Mutating a minibinder against ribonuclease VapC

The target is ribonuclease VapC from a Chloroflexia bacterium: MTDEIAFIDSNVLIYHLVQPDHPHSAPSTALLARVRAGKERAYLASTVIAECAFVCARVYGTDNRHIASALQEILSYSGVRTDHPEALVAALDLWGTQGPLSFADCFHLALAKQLGMTRIYTFDRKMDCYPGVERIEPR

The starting minibinder has 75 residues: SKSERLAEKLEDLADMGIDPNKIEALLKAYLEGPEAFAKQLQELIKAAEKQGVSRMELFEALEEVLDEFEKELNN

The predicted pose of the binder on its target:
Amino acid sequence: MTDEIAFIDSNVLIYHLVQPDHPHSAPSTALLARVRAGKERAYLASTVIAECAFVCARVYGTDNRHIASALQEILSYSGVRTDHPEALVAALDLWGTQGPLSFADCFHLALAKQLGMTRIYTFDRKMDCYPGVERIEPR
Amino acid sequence: SKSERLAEKLEDLADMGIDPNKIEALLKAYLEGPEAFAKQLQELIKAAEKQGVSRMELFEALEEVLDEFEKELNN
Repeated sequence: MTDEIAFIDSNVLIYHLVQPDHPHSAPSTALLARVRAGKERAYLASTVIAECAFVCARVYGTDNRHIASALQEILSYSGVRTDHPEALVAALDLWGTQGPLSFADCFHLALAKQLGMTRIYTFDRKMDCYPGVERIEPR
Repeated sequence: SKSERLAEKLEDLADMGIDPNKIEALLKAYLEGPEAFAKQLQELIKAAEKQGVSRMELFEALEEVLDEFEKELNN
């Protein structure tokens, strides 16, 4: 058992979640089981979660709610660390409702709210639809 | 119009410095299937990194392109 934390790339999550017949799926699942048990420590960056959400939903056609639930479970593993745990969970909740926002937009909203920000500068009008945040178009 | 919206989203990616040929390859791969798409996506991620475009920015832009592309295919 090592005290060191290792970065887990998005393809490990993708093999595990949506490619059960791929030869990399079983080793990916085994690694994640060790991380769940706290036998290994892993870093799951917000960019890795974003890539996984995008690929599983848009490429493999998996339902957003299912992907969000699976990623939230993985983020809860005792061996997992991440840069924005509360914002990621909130983003996955919002994204799982299958509204018009991409995962990236959901994450930016969740992170802004977590940090106490109520104003977001963007050219993206889809942000107008969300309560608690004022969209401001740069001038 | 639908064609104009797709063209606008493709232009947004080009304005970020992403090679239009790589975007075209990605859309073609989208129609071929998930393995082809994943391969072309890795090429796009590399290209975006060279231009200083974050993965989060790239995925947000690609979501918009794919949304408009699917509308073209379905109508």

The target's site is mostly helical. It offers nonpolar surface at Ala50, Phe54, Val55, Val59, Ala104 and Phe107, negative charge at Glu51, Asp105 and Asp124, and positive charge at Arg58 and Lys126. The binder meets it with helices 3 and 4.

All structures and binding effects here are computed, not measured in a laboratory. Each variant is built on and compared with the incumbent, the best design so far.

1. Problem: Is the E63W, L66D variant a gain or a loss for binding? Solution: A large predicted loss. In the starting binder, Glu63 and Leu66 of helix 4 lie against the target's Phe54 and Arg58, and Glu63 forms a salt bridge with that arginine. The variant cannot be placed reliably on the target. Tryptophan may crowd the site, and aspartate puts charge beside an aromatic ring, but their effects cannot be separated.

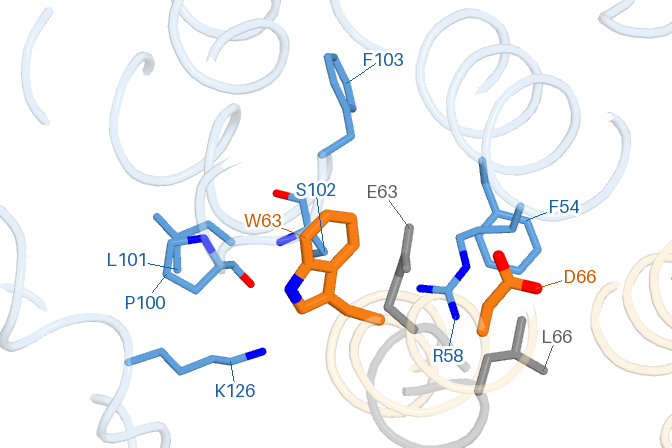
E63W and L66D overlaid on the earlier pose, with old side chains gray, new ones orange, and target residues, including Phe54 and Arg58, blue. These views use one predicted model apiece and draw its polar contacts as dashes; only those that persist from model to model count as bonds in the text.

2. Problem: Where does E60S with E63A belong: stronger binder, weaker binder or no change? Solution: Stronger binder, by prediction. On helix 4, binder Glu60 sits near the target's like-charged Asp105 and Asp124, whereas Ser60 hydrogen-bonds to Asp105. Binder Ala63 trades the salt bridge with target Arg58 for a backbone hydrogen bond. Elsewhere, binder Asp67 gains a salt bridge to target Lys126, while binder Glu64 nears target Asp105. Relieved repulsion at position 60 is a plausible cause, though neither mutation is isolated. Both are carried forward.

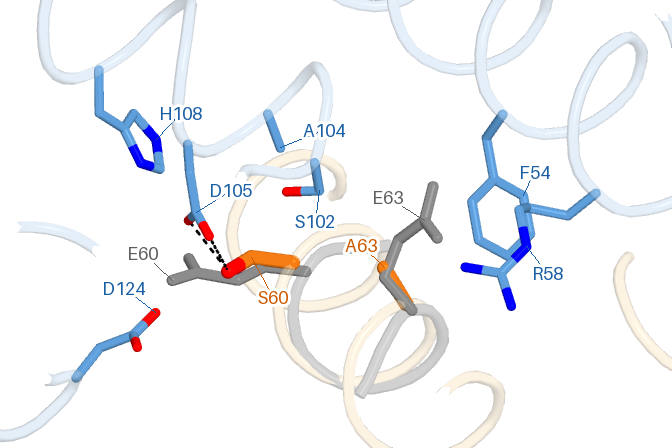
E60S and E63A with target Phe54, Arg58, Asp105 and Asp124.

3. Problem: Would one anticipate the L41F, D67E variant to bind less well than the incumbent? Solution: Yes, much weaker binding is predicted. Binder Leu41, on helix 3, touches target Phe54, and binder Asp67 pairs with target Arg58 and Lys126. No dependable complex emerges for the variant. Both mutations keep their chemical class but add size, so a tight fit may be disturbed.

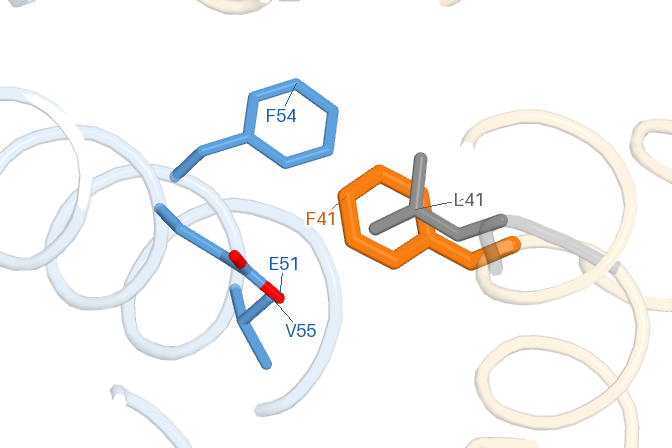
L41F with target Glu51, Phe54 and Val55.

4. Problem: Is the P34I, R55Y variant a stronger binder than the incumbent? Solution: No, it is modelled as far weaker. Binder Pro34, on helix 3, rests against target Val59 and Tyr60. Binder Arg55, on helix 4, touches target Thr47 and forms a salt bridge with Glu51. The variant's placement is uncertain; losing proline's rigidity or adding tyrosine's broad ring could be responsible.

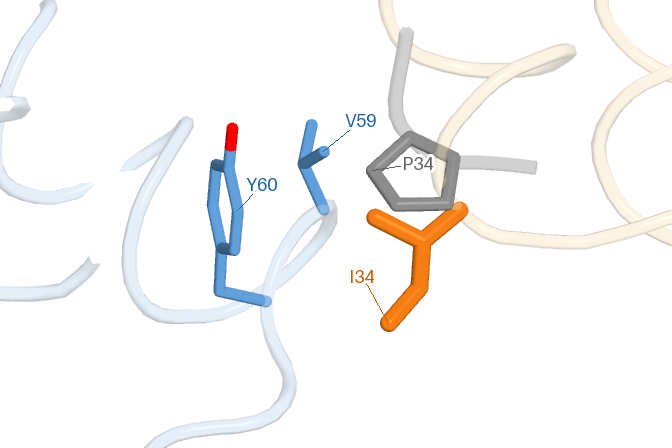
P34I with target Val59 and Tyr60.

5. Problem: Does M56E with L66Y compromise recognition of the target? Solution: Yes, predicted recognition suffers severely. Binder Met56, on helix 4, nestles among target Ser46, Ala50, Ala104, Phe107 and His108, while binder Leu66 covers target Phe54 and Arg58. No trustworthy new contacts are available. Burying glutamate in a largely nonpolar pocket is probably costly, and tyrosine may fit poorly in leucine's space.

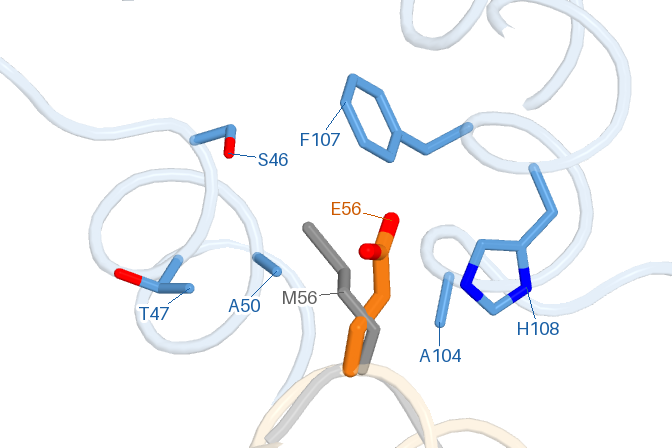
M56E overlaid on the earlier pose, with target Ala50, Ala104, Phe107 and His108.

6. Problem: Would you call F37W a gain or a loss for binding? Solution: A loss, as computed. On binder helix 3, phenylalanine and tryptophan both contact target Phe54 and Val59. The unchanged partners do not explain the result, though the larger ring may sit less comfortably.

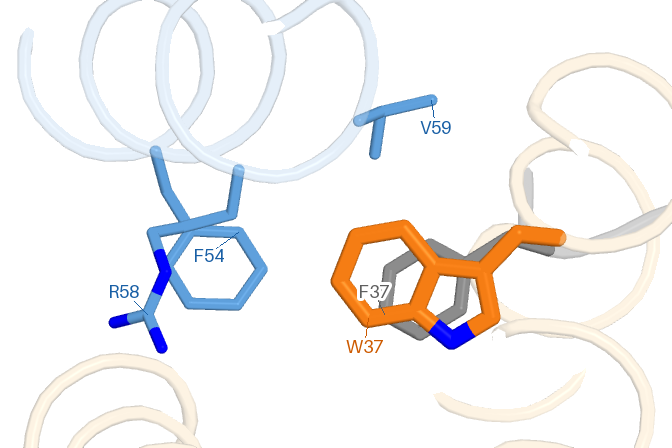
F37W with target Phe54, Arg58 and Val59.

7. Problem: Does K2P with E64D sort as stronger, weaker or unchanged? Solution: Stronger, in the prediction. Binder position 2, in helix 1, makes no lasting target contact either way. On helix 4, Glu64 lies near target Asp105 and Asp124. The shorter Asp64 remains near Asp124 but forms a salt bridge with target Lys126, which binder Asp67 relinquishes. Better charge placement may explain the gain, although proline could contribute. Both mutations join the incumbent.

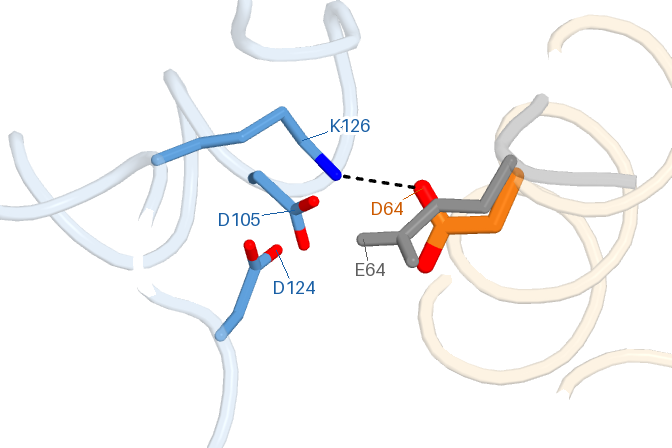
E64D with target Asp105, Asp124 and Lys126.

8. Problem: Should one expect the L62F, E70A variant to bind less well than the incumbent? Solution: Yes, far weaker binding is expected. Along binder helix 4, Leu62 leans on target Phe54 and Glu70 pairs with target Arg58. The variant finds no convincing bound arrangement. Alanine cannot keep the salt bridge, and phenylalanine may crowd the target's ring.

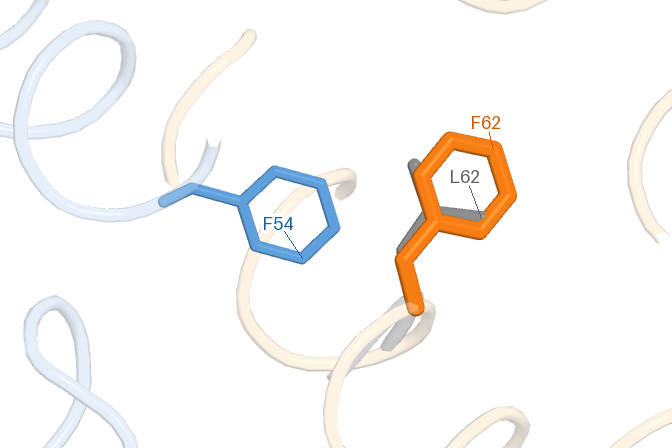
L62F with target Phe54.

9. Problem: Does the F59Y, A63R variant bind more strongly than the incumbent? Solution: No, it is predicted to be much weaker. Binder Phe59, on helix 4, lies across target Ala50, Glu51 and Phe54, and binder Ala63 has a backbone hydrogen bond with target Arg58. How the variant would sit is unresolved. Tyrosine may bury an unsatisfied hydroxyl, and the new arginine may repel the target's.

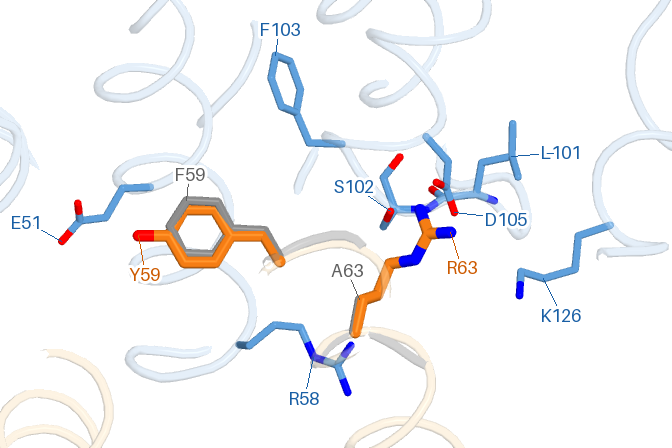
F59Y and A63R overlaid on the earlier pose, with target Glu51, Arg58 and Ser102.

10. Problem: Does M56I compromise recognition? Solution: Yes, modelled recognition declines. Binder Ile56 retains methionine's contacts with target Ala104, Phe107 and His108, but exchanges Ser46 and Ala50 for Thr47. Hydrophobicity alone seems insufficient: a flexible, unbranched chain probably follows this pocket better than one branched near the backbone.

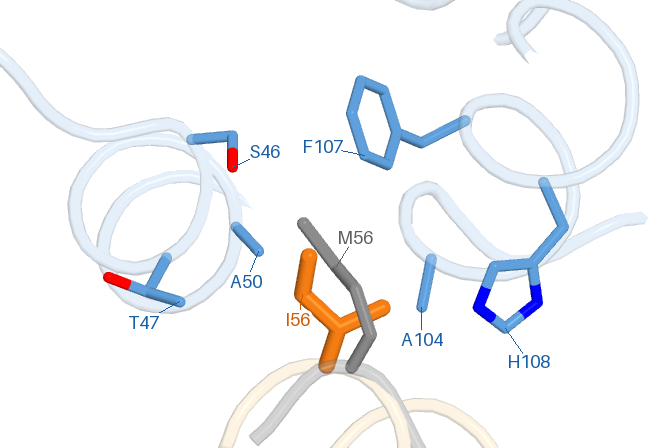
M56I with target Ser46, Thr47, Ala50 and Phe107.

11. Problem: In your view, is E70S a gain or a loss? Solution: A large computed loss. Binder Glu70 forms a salt bridge with target Arg58, whereas the short, neutral serine has no persistent target contact. Because this mutation stands alone, it suggests that the charge pair matters greatly, even with binder Asp67 available to the same arginine.

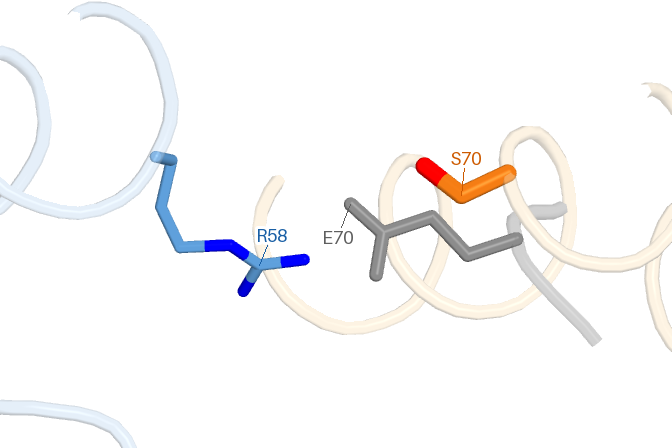
E70S with target Arg58.

12. Problem: Which bin takes M56S with S60A: stronger, weaker or no change? Solution: Weaker, by a wide predicted margin. The incumbent's Met56 fills the pocket by target Phe107, and its Ser60 hydrogen-bonds to target Asp105. The variant has no well-defined binding position. Serine at 56 probably leaves a cavity, and alanine at 60 lacks the hydroxyl; either could contribute.

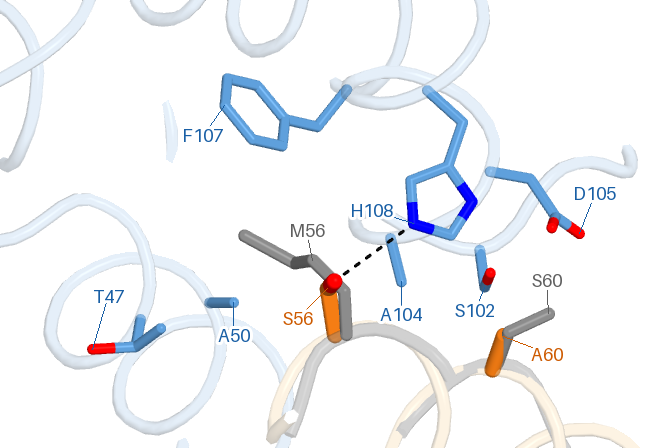
M56S and S60A with target Ala104, Asp105, Phe107 and His108.

13. Problem: Would one anticipate poorer binding from the S60N, L62W variant? Solution: Yes, much poorer binding is predicted. The mutations replace binder Ser60, partner to target Asp105, and binder Leu62, neighbour to target Phe54. The resulting complex is too uncertain to read. Asparagine can still hydrogen-bond and tryptophan is still hydrophobic, so added bulk is a reasonable suspect.

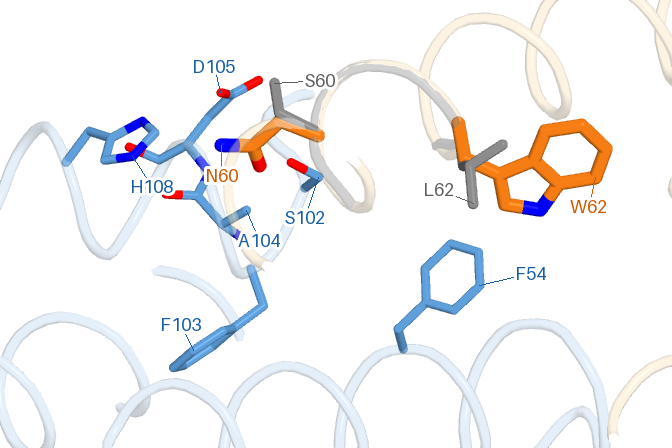
S60N and L62W overlaid on the earlier pose, with target Phe54 and Asp105.

14. Problem: Is the R55M variant a stronger binder than the incumbent? Solution: Yes, it is computed to be stronger. Binder Met55 keeps the contact with target Thr47 and gives up the salt bridge to target Glu51, against which binder Ile45 now settles. A salt bridge must repay the cost of stripping water from its charges, and nonpolar packing may be the better bargain here. R55M is kept.

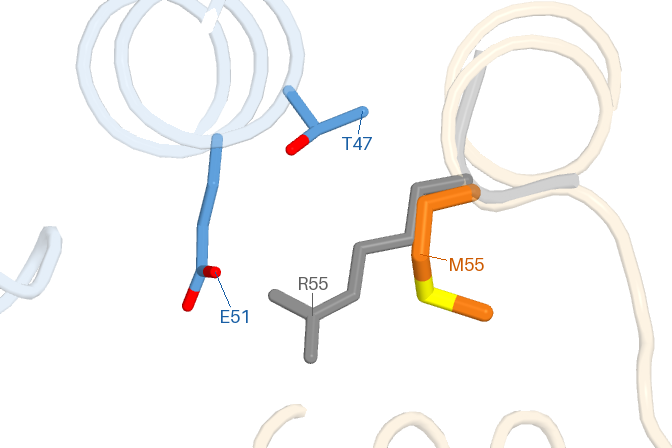
R55M with target Thr47 and Glu51.

15. Problem: Does M56I with A63D impair recognition of the target? Solution: Yes, greatly, according to the prediction. Binder Ile56 again swaps target Ser46 and Ala50 for Thr47. Binder Ala63 by now only grazes target Phe54, Arg58 and Ser102, whereas Asp63 presses against Phe54 and Ser102 and makes a salt bridge and a backbone hydrogen bond with Arg58. Isoleucine's earlier result makes it a suspect, but the contacts do not explain the size of this loss.

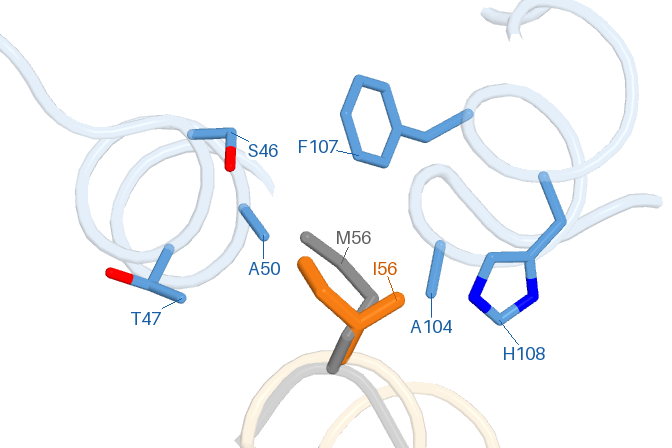
M56I with target Thr47, Ala50, Ala104 and His108.

16. Problem: Is A63D alone a gain or a loss? Solution: Seemingly neither; predicted binding is about the same. Binder Asp63 again replaces alanine's glancing contacts with closer ones to target Phe54, Ser102 and Arg58, salt bridge included. The cost of partly burying a carboxylate may cancel the benefit. The previous loss thus appears to need M56I, alone or in combination. The incumbent keeps Ala63.

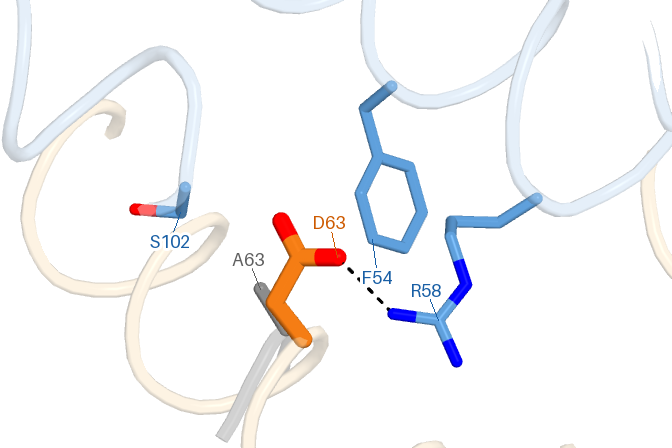
A63D with target Phe54, Arg58 and Ser102.

17. Problem: Should S60E with D67K be filed under stronger, weaker or no change? Solution: Far weaker, as modelled. Binder Ser60 hydrogen-bonds to target Asp105, and binder Asp67 pairs with target Arg58. The variant yields no credible docked structure. Each mutation would replace a favorable pairing with like charges, so repulsion at either place could be the cause.

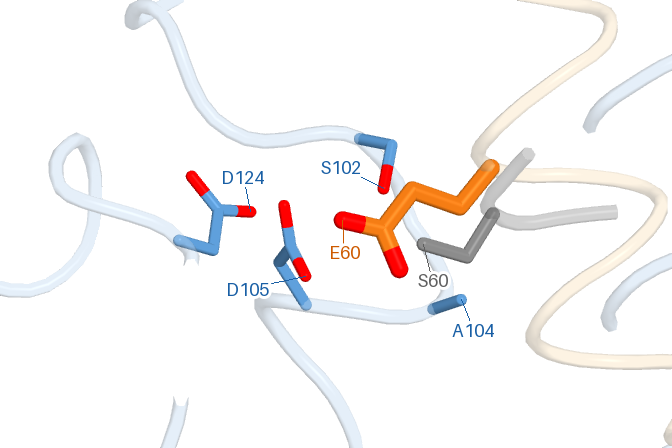
S60E with target Asp105 and Asp124.

18. Problem: Would one expect the A38L, E57D variant to bind less well than the incumbent? Solution: No, better binding is expected. Neither Ala38 on binder helix 3 nor Glu57 on helix 4 touches the target consistently. Leu38 reaches target Val55, while Asp57 just brushes target His108. Extended nonpolar packing is a plausible explanation, though the mutations are not tested apart. Both are kept.

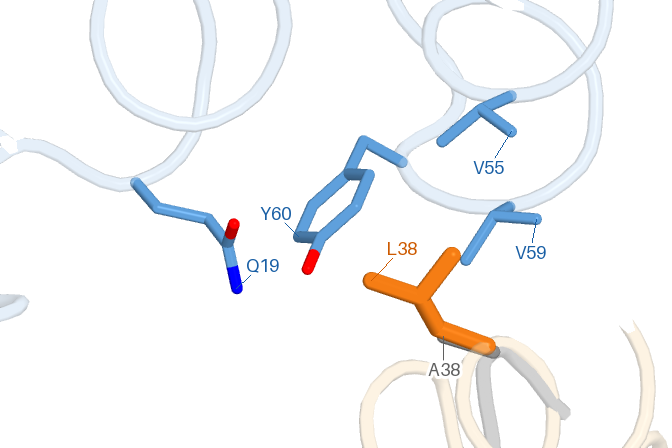
A38L with target Gln19, Val55, Val59 and Tyr60.

The best design is variant 18, which carries K2P, A38L, R55M, E57D, E60S, E63A and E64D. Its interface is modelled with confidence, and it is predicted to bind far better than the start.

Its sequence is: SPSERLAEKLEDLADMGIDPNKIEALLKAYLEGPEAFLKQLQELIKAAEKQGVSMMDLFSALADVLDEFEKELNN

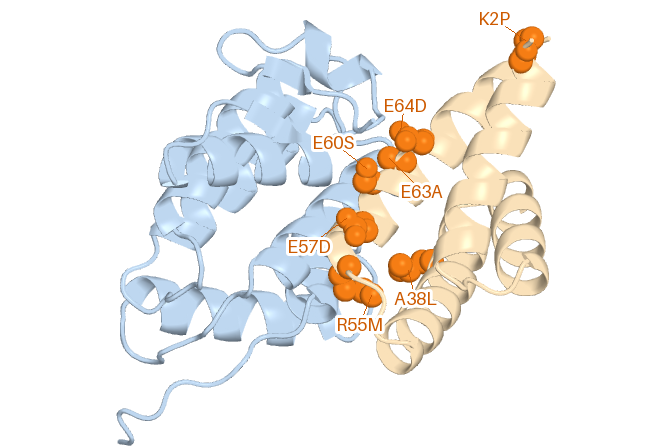
The final complex, with the target pale blue, the binder pale orange and side chains that differ from the start as orange spheres.

Against this target, the predictions favor a closely fitted nonpolar core. Binder Phe37, Leu41, Phe59, Leu62 and Leu66 surround target Phe54, with binder Pro34 and Leu38 extending the cover to target Val59 and Val55. Methionine is preferred over isoleucine at binder position 56, in the pocket by target Phe107, and over arginine at 55, beside target Thr47.

Around that core, they favor polar side chains matched to the local charge: binder Glu70 and Asp67 facing target Arg58, a small, neutral hydrogen-bonding residue at 60 facing target Asp105, and aspartate at 64 facing target Lys126. Binder position 63 accepts alanine or aspartate about equally, so an added salt bridge need not help.

The clearest things to avoid, each predicted to weaken binding alone, are serine in place of binder Glu70, isoleucine at 56 and tryptophan at 37. Paired mutations suggest, less directly, avoiding extra bulk around target Phe54, charge at binder positions 56 and 66, and like charges facing target Arg58 or Asp105.